Changing a minibinder against a Parcubacteria dUTP diphosphatase

The target is dUTP diphosphatase from the Parcubacteria group.

Target sequence: MRVRIKRIDKSLPLPEYKTGGAVAFDLSARISATILPKQVVFVPLNVALEPPDGYMVMLAARSSLHKKGLMLANGVGIIDRDFSGNEDEYHAALYNFTDEPVKVKQGERLVQGVFKKYDKAEWEEVEDLGNKTRGGFGSTGKN

Starting binder sequence: MKVRLIKSYEKDNTVYFIFKSEIKEVDMDDITEGFLAAYGLKDEKEFVKFLMSRGFIIYIQNDKKSKKGKVKVAMKKKQ

This is the structural model for those sequences.
């Protein structure tokens, strides 16, 4: 799949899939920064992307991110396909959950992106779905 | 001293600090030492407390290399 990409800092490499079986490409910090204790900050990831029609990018933490004392504050990033202008640089919302400052180095791989197919709903509102109630939310109901 | 604070200015939620640099490549530890000297702080723990008391959430070095013997550092406050 061909994807149009703009780097903000061309001295940093394009995102890579690290192995032949990798489903996600690594994204790197464009800046060096120190994130103070218990703060959420946006760290720029050096790219703006134009996914093909029907695809979006989801951002997720790399498996090692928590070892630095960081996590994604939003869990995963859901990036709208039309977030694809020249100034629409991708960012990671990083939460420092520790009581210590956490240092991020320029070029350090923090998060990963994956291209996902998506569908958009057209709502058909009904009063009755016509199905049995499955349950599962700890309801006291008897359906 | 590898870097010395020479001036600062504020724009929006960001304070920019300009350091005079005696070295070509300046890292975050060099910047920290420059701040400790400028504000009479004894260690990074005191520096972090100082920053947080002023409402800062992050500090950023955009360039590792000095330009004309200067390095700029940005510190952002919570919006």
């Amino acid at each position: 799949m061909r994807v149009r990409i703009k780097r903000i800092d061309k001295s940093l490499p394009l995102p890579e899939y690290k192995t032949g079986g990798a489903v996600a490409f690594d994204l790197s910090a464009r800046i060096s920064a120190t994130i103070l204790p218990k703060q959420v900050v946006f760290v720029p990831l050096n790219v703006a992307l134009e996914p093909p029609d029907g695809y979006m990018v989801m951002l997720a933490a790399r498996s090692s991110l928590h070892k630095k004392g960081l996590m994604l504050a939003n869990g995963v990033g859901i990036i709208d396909r039309d977030f694809s202008g020249n100034e629409d640089e991708y960012h990671a919302a990083l939460y420092n959950f520790t009581d210590e400052p956490v240092k991020v180095k320029q070029g350090e791989r923090l998060v990963q992106g994956v291209f996902k197919k998506y569908d958009k709903a057209e709502w058909e509102e009904v009063e009755d779905l016509g199905n049995k109630t499955r349950g599962g939310f700890g309801s006291t109901g008897k359906n | 001293m590898k870097v010395r604070l020479i001036k600062s200015y504020e724009k929006d939620n960001t304070v920019y600090f300009i350091f005079k640099s005696e070295i070509k490549e300046v890292d975050m530890d060099d910047i920290t030492e420059g701040f400790l000297a400028a504000y009479g702080l004894k260690d990074e723990k005191e520096f972090v407390k100082f920053l947080m008391s002023r409402g800062f959430i992050i500090y950023i070095q955009n360039d590792k290399k000095s330009k004309k013997g200067k390095v700029k550092v940005a510190m952002k406050k919570k919006q």

All structures here are models, and every effect on binding is a computed estimate that no experiment has checked.

What does I57→S do? I57, on the binder's third strand, makes a backbone hydrogen bond with target L36 and rests against target Q39 and V41. The variant ranks about level with the starting design, which remains the current lead. Serine gives up V41 but keeps Q39 and the hydrogen bond, so the backbone may matter more here than the side chain.

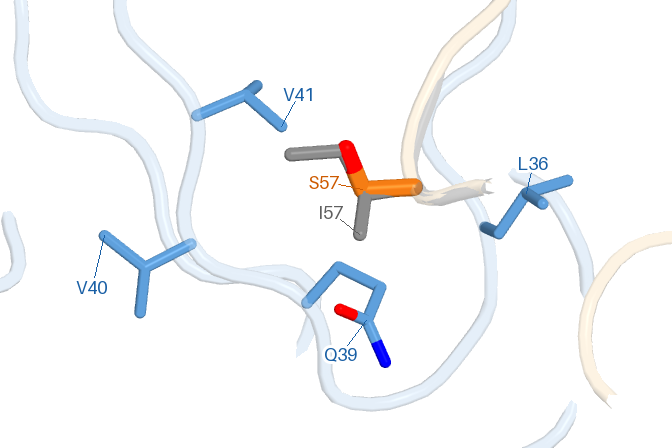
I57→S beside target L36, Q39 and V41, with the old side chain in gray, the new one in orange and target residues in blue. Each close-up shows one of several predicted models, with close polar atoms joined by dashes; the description keeps to bonds found in a majority of the models.

What about I57→L/K64→R? Alongside I57 and its contacts with target L36, Q39 and V41, this alters a binder loop lysine that only grazes target Q106. The result is a large predicted loss, and the model finds no reliable placement for the binder. Both changes look conservative, and either or both could be responsible.

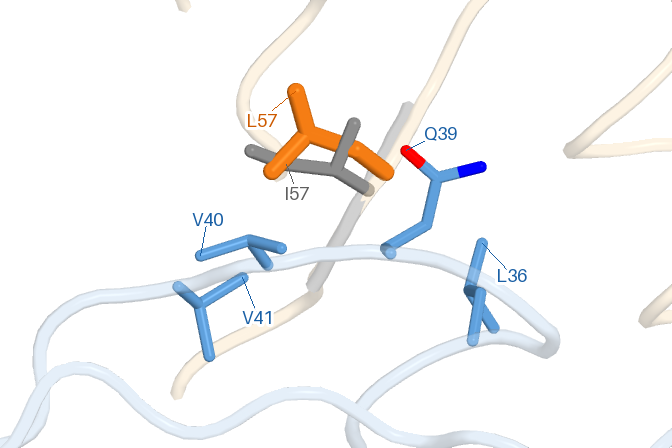
I57→L near target L36, Q39 and V41.

How does I60→R/Q61→Y fare? Farther along the third strand, I60 leans on target I31, and Q61 forms a backbone hydrogen bond with target S32. The calculation strongly disfavors the pair and gives no dependable complex. Two bulky side chains might crowd the pairing of binder and target strands, though their effects cannot be separated.

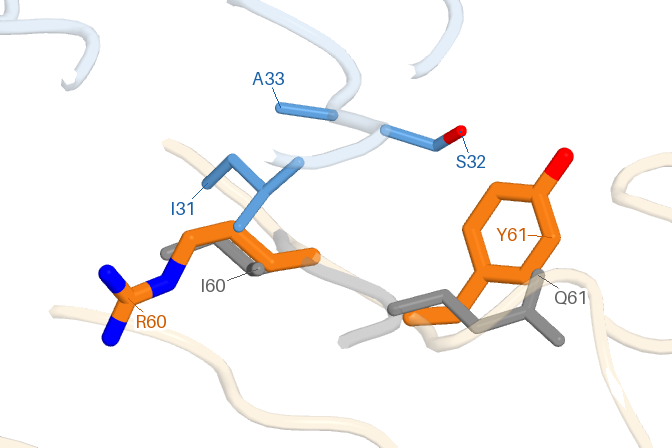
I60→R/Q61→Y with target I31, S32 and A33.

What happens with Y59→Q? Y59, in the middle of that strand, hydrogen-bonds to target T34 through its backbone and lies against target T34 and L36. This variant ranks far lower, with no trustworthy binding arrangement. Glutamine could make the same backbone bond, which suggests that tyrosine's broad ring is needed to cover the target or support the binder's own strand.

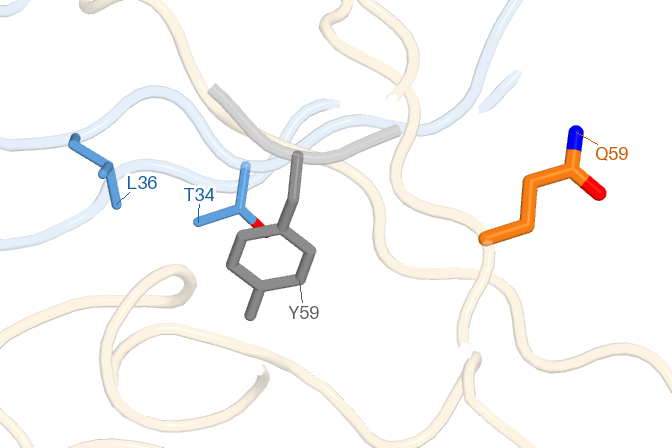
Y59→Q near target T34 and L36, with the variant overlaid on the earlier design's pose.

Where does I57→V/N62→E land? I57 meets target L36, Q39 and V41, while N62, on the same strand, only brushes target I31 and Q106. The pair brings a predicted gain and becomes the current lead. Valine keeps the contacts of isoleucine, E62 has no stable partner on the target, and binder M28 now also touches target T34. These small shifts do not clearly explain the gain, and neither change can claim it alone.

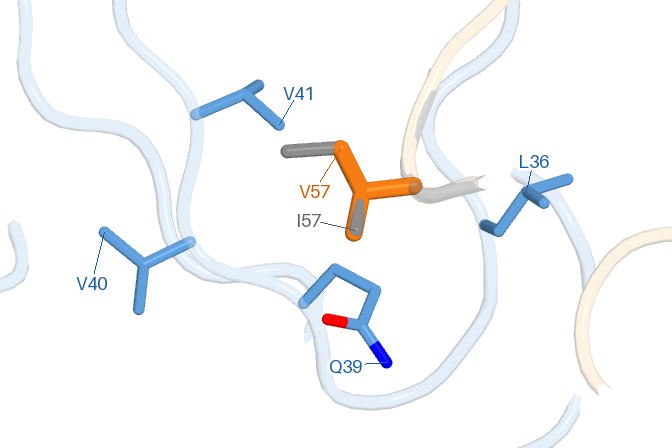
I57→V beside target L36, Q39 and V41.

What comes of Q61→I? The glutamine's link to the target is its backbone hydrogen bond with S32. The variant ranks higher, so I61 joins V57 and E62 in the current lead. Isoleucine retains the bond and also packs against target S32, while binder M28 loses touch with target T34. A side chain branched at its first carbon suits a strand, so it may steady the pairing as well as add surface.

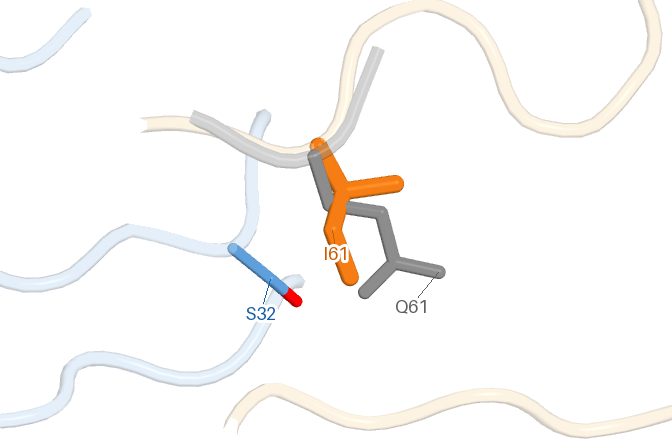
Q61→I next to target S32.

How does V57→S play out on this background? Valine has the backbone bond to target L36 and touches target Q39 and V41. The ranking is essentially unchanged, and the lead keeps V57. Once again serine sheds only the V41 contact, which therefore seems to contribute little.

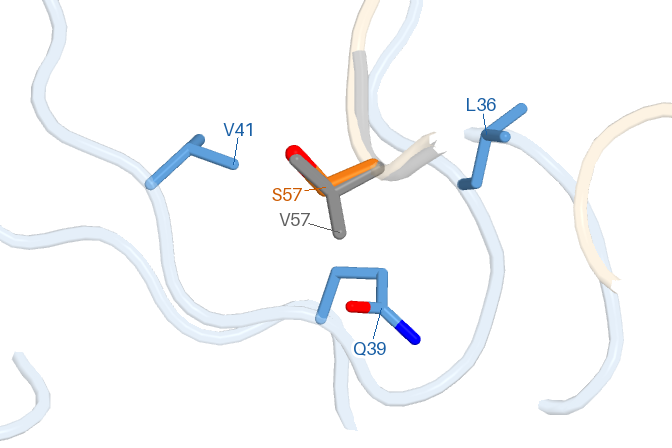
V57→S with target L36, Q39 and V41.

What is the effect of E44→I? E44, on the binder's second helix, sits against target P101 and forms a salt bridge with target K103. A large predicted loss follows. Isoleucine still reaches P101 but has no charge to offer the lysine, making the missing salt bridge the likely cause.

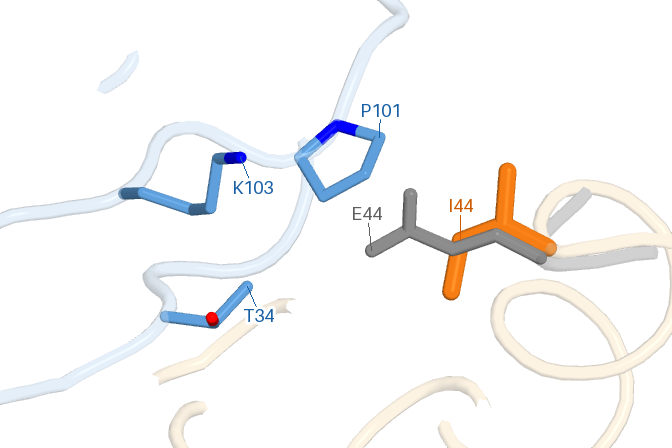
E44→I near target T34, P101 and K103.

What does the calculation make of I58→L? I58, on the third strand, nestles against target A33, I35 and V41. It strongly disfavors the change. Leucine holds on to A33 and V41 but not I35. Elsewhere, binder D29 comes away from target K103, and binder E44 loses both target P101 and its salt bridge to K103. Leucine's different branching may shift how the binder sits, disturbing contacts well beyond this position.

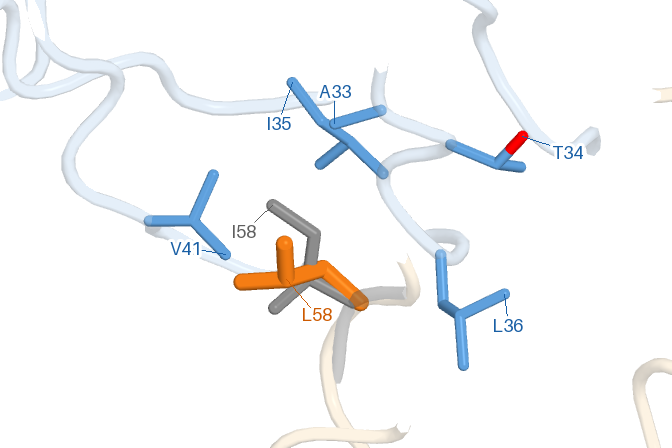
I58→L among target A33, I35 and V41.

And I61→V? In the lead, I61 both hydrogen-bonds to the backbone of target S32 and packs against that residue. The variant ranks lower. Valine preserves the bond but loses the packing. Since both side chains suit a strand, isoleucine's extra carbon probably accounts for the difference.

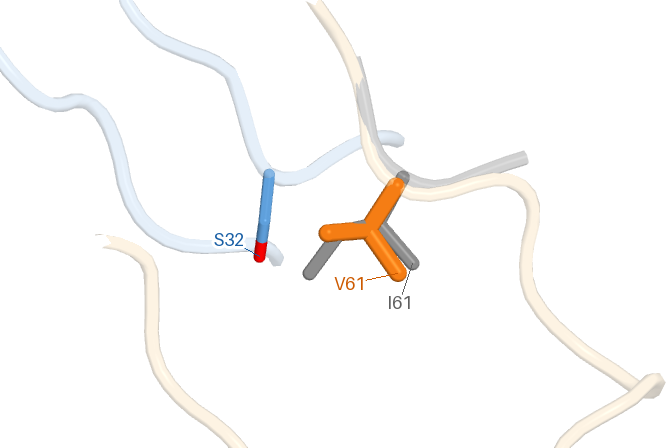
I61→V next to target S32.

What follows from D29→A/V48→I? D29, on the binder's first helix, touches target K103, and V48, on the second, fits against target loop residues L36, P37 and P101. This design ranks much lower, and its position on the target becomes uncertain. Removing a negative charge near the lysine could be costly, as could extra bulk in a snug spot, but the pair does not tell us which.

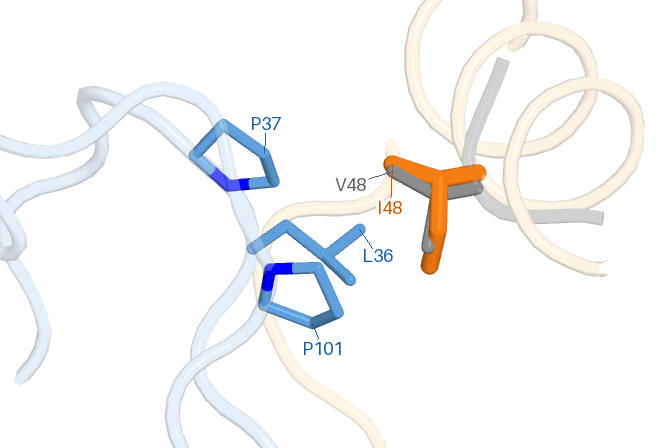
V48→I facing target L36, P37 and P101.

How does L51→S turn out? L51, also on the second helix, makes a hydrophobic contact with target L36. The predicted loss is large. Serine hardly reaches L36, and a renewed contact between binder M28 and target T34 does not compensate. The small polar side chain probably leaves the target's leucine poorly covered.

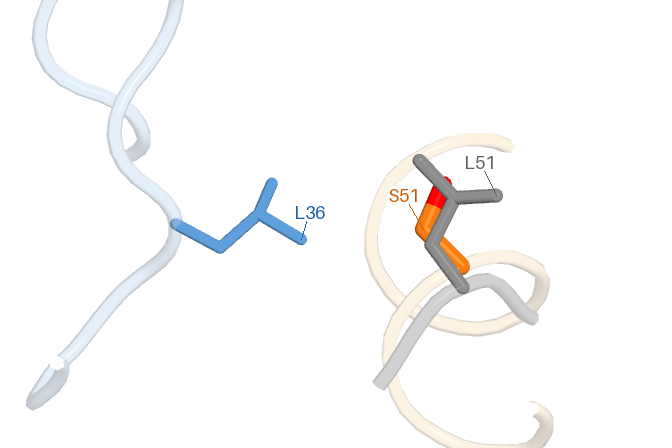
L51→S opposite target L36.

What about Y59→H/I61→T? These binder residues make backbone bonds with target T34 and S32, respectively, and each rests against its partner. The pair is heavily disfavored, with no convincing modeled complex. Both replacements are smaller and more polar. The result fits the earlier losses at each position, although it isolates neither change.

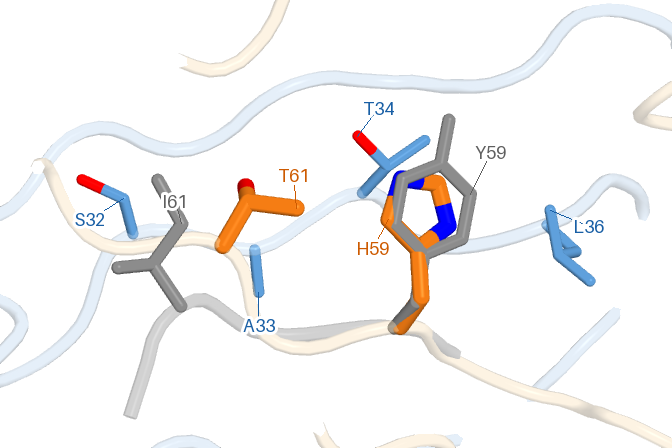
Y59→H/I61→T along target S32, A33, T34 and L36.

What does V57→F bring? Here the valine that bonds to the backbone of target L36 and touches target Q39 and V41 gives way to an aromatic ring. The calculation has no real preference, so V57 stays. Phenylalanine keeps all those contacts, and binder M28 picks up target T34. The position evidently accepts side chains of very different sizes, hinting that the valine was not the main source of the gain from I57→V/N62→E.

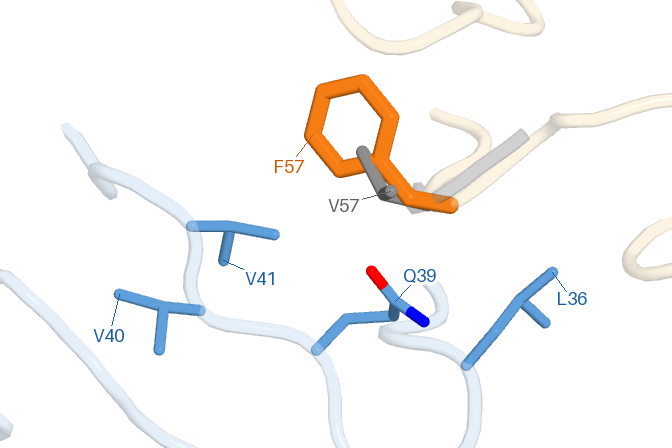
V57→F beside target L36, Q39 and V41.

Where does Y59→N/K64→Q rank? In the lead, Y59 lies against target T34 and bonds to its backbone, while K64 makes a hydrogen bond to target Q106. The variant falls far below the lead and has no well-defined binding position. Losing the tyrosine ring could be enough, judging by Y59→Q, but the change at K64 may also contribute.

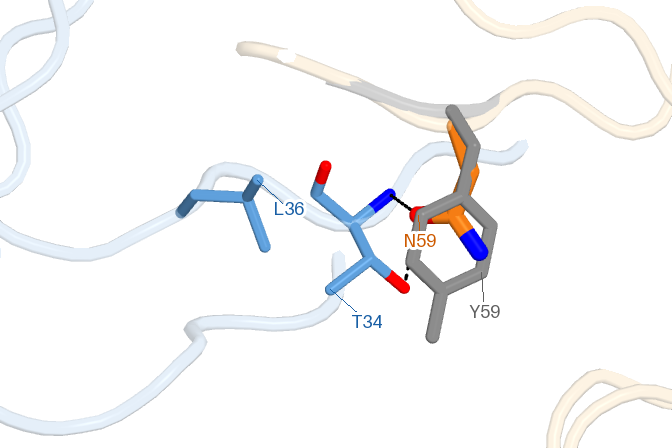
Y59→N near target T34 and L36.

How does E44→L compare? The glutamate again starts out touching target P101 and paired with target K103. This is a large predicted loss. Leucine keeps P101 but cannot form the salt bridge, and the packing of binder D29 on target K103 and binder I61 on target S32 also disappears. Two differently shaped hydrophobic replacements faring so poorly points to the charge as the important feature.

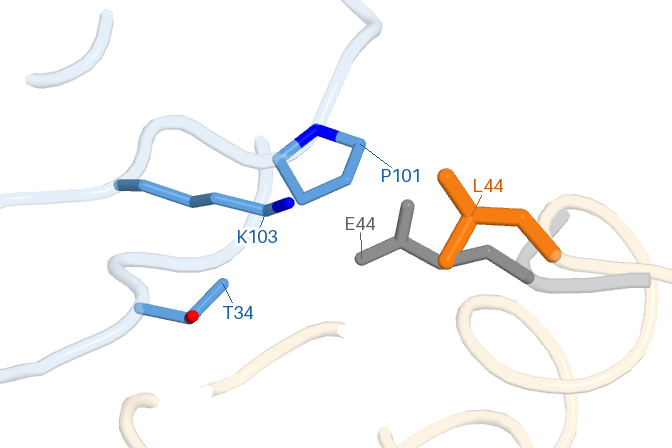
E44→L near target T34, P101 and K103.

What happens with I60→S? In the lead, this third-strand isoleucine touches target I31 and A33. The calculation favors the variant, which becomes the current lead. Serine still meets both residues, while binder I58 loses its contact with target I35. A smaller side chain might let the strands settle together more comfortably, but the contacts do not explain the gain. It also suggests that losing I35 was not in itself the trouble with I58→L.

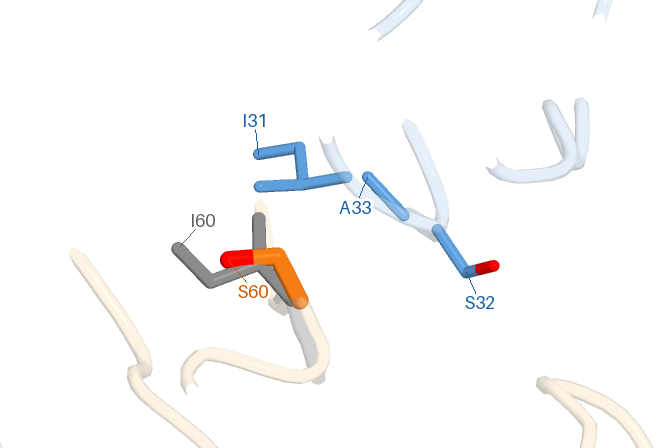
I60→S with target I31, S32 and A33.

The best design overall carries I57→V/I60→S/Q61→I/N62→E. It ranks far higher than the start, and its interface is predicted with confidence.

Final binder sequence: MKVRLIKSYEKDNTVYFIFKSEIKEVDMDDITEGFLAAYGLKDEKEFVKFLMSRGFVIYSIEDKKSKKGKVKVAMKKKQ

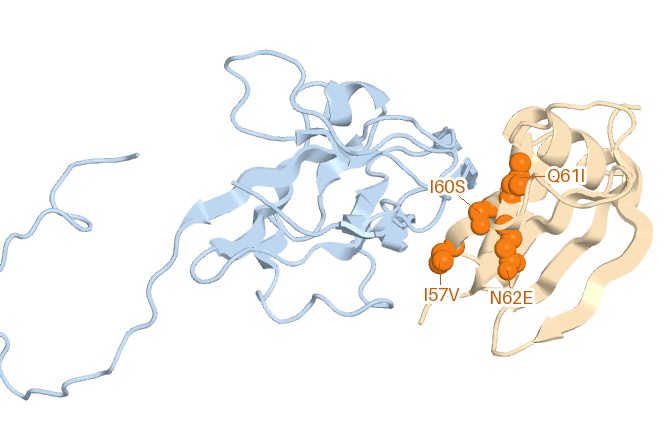
The final complex, with the target in pale blue, the binder in pale orange and side chains that differ from the start as orange spheres.

For this target, the predictions favor a binder strand that pairs with the stretch from target S32 to L36, using backbone hydrogen bonds from binder positions 57, 59 and 61. Along that strand they favor isoleucine over leucine at 58, against target A33 and V41, and tyrosine at 59, over target T34. Isoleucine outranks glutamine and valine at 61, although its packing on target S32 is not evident in the final model. Small serine is preferred to isoleucine at 60, while 57 accepts serine, valine, isoleucine or phenylalanine.

From the helices, the predictions favor hydrophobic cover for target L36 and P37, supplied by binder V48, L51 and M52, and negative charge beside target K103, where binder D29 and E44 both form salt bridges in the final model. Of these, L51 and E44 have the support of single changes. The clearest things to avoid are a hydrophobic replacement for E44, a small polar residue at 51, leucine at 58 and a smaller polar side chain in place of Y59. Binder D29, V48 and K64, the last hydrogen-bonded to target Q106, were altered only in pairs that ranked far lower, so keeping them is the cautious choice.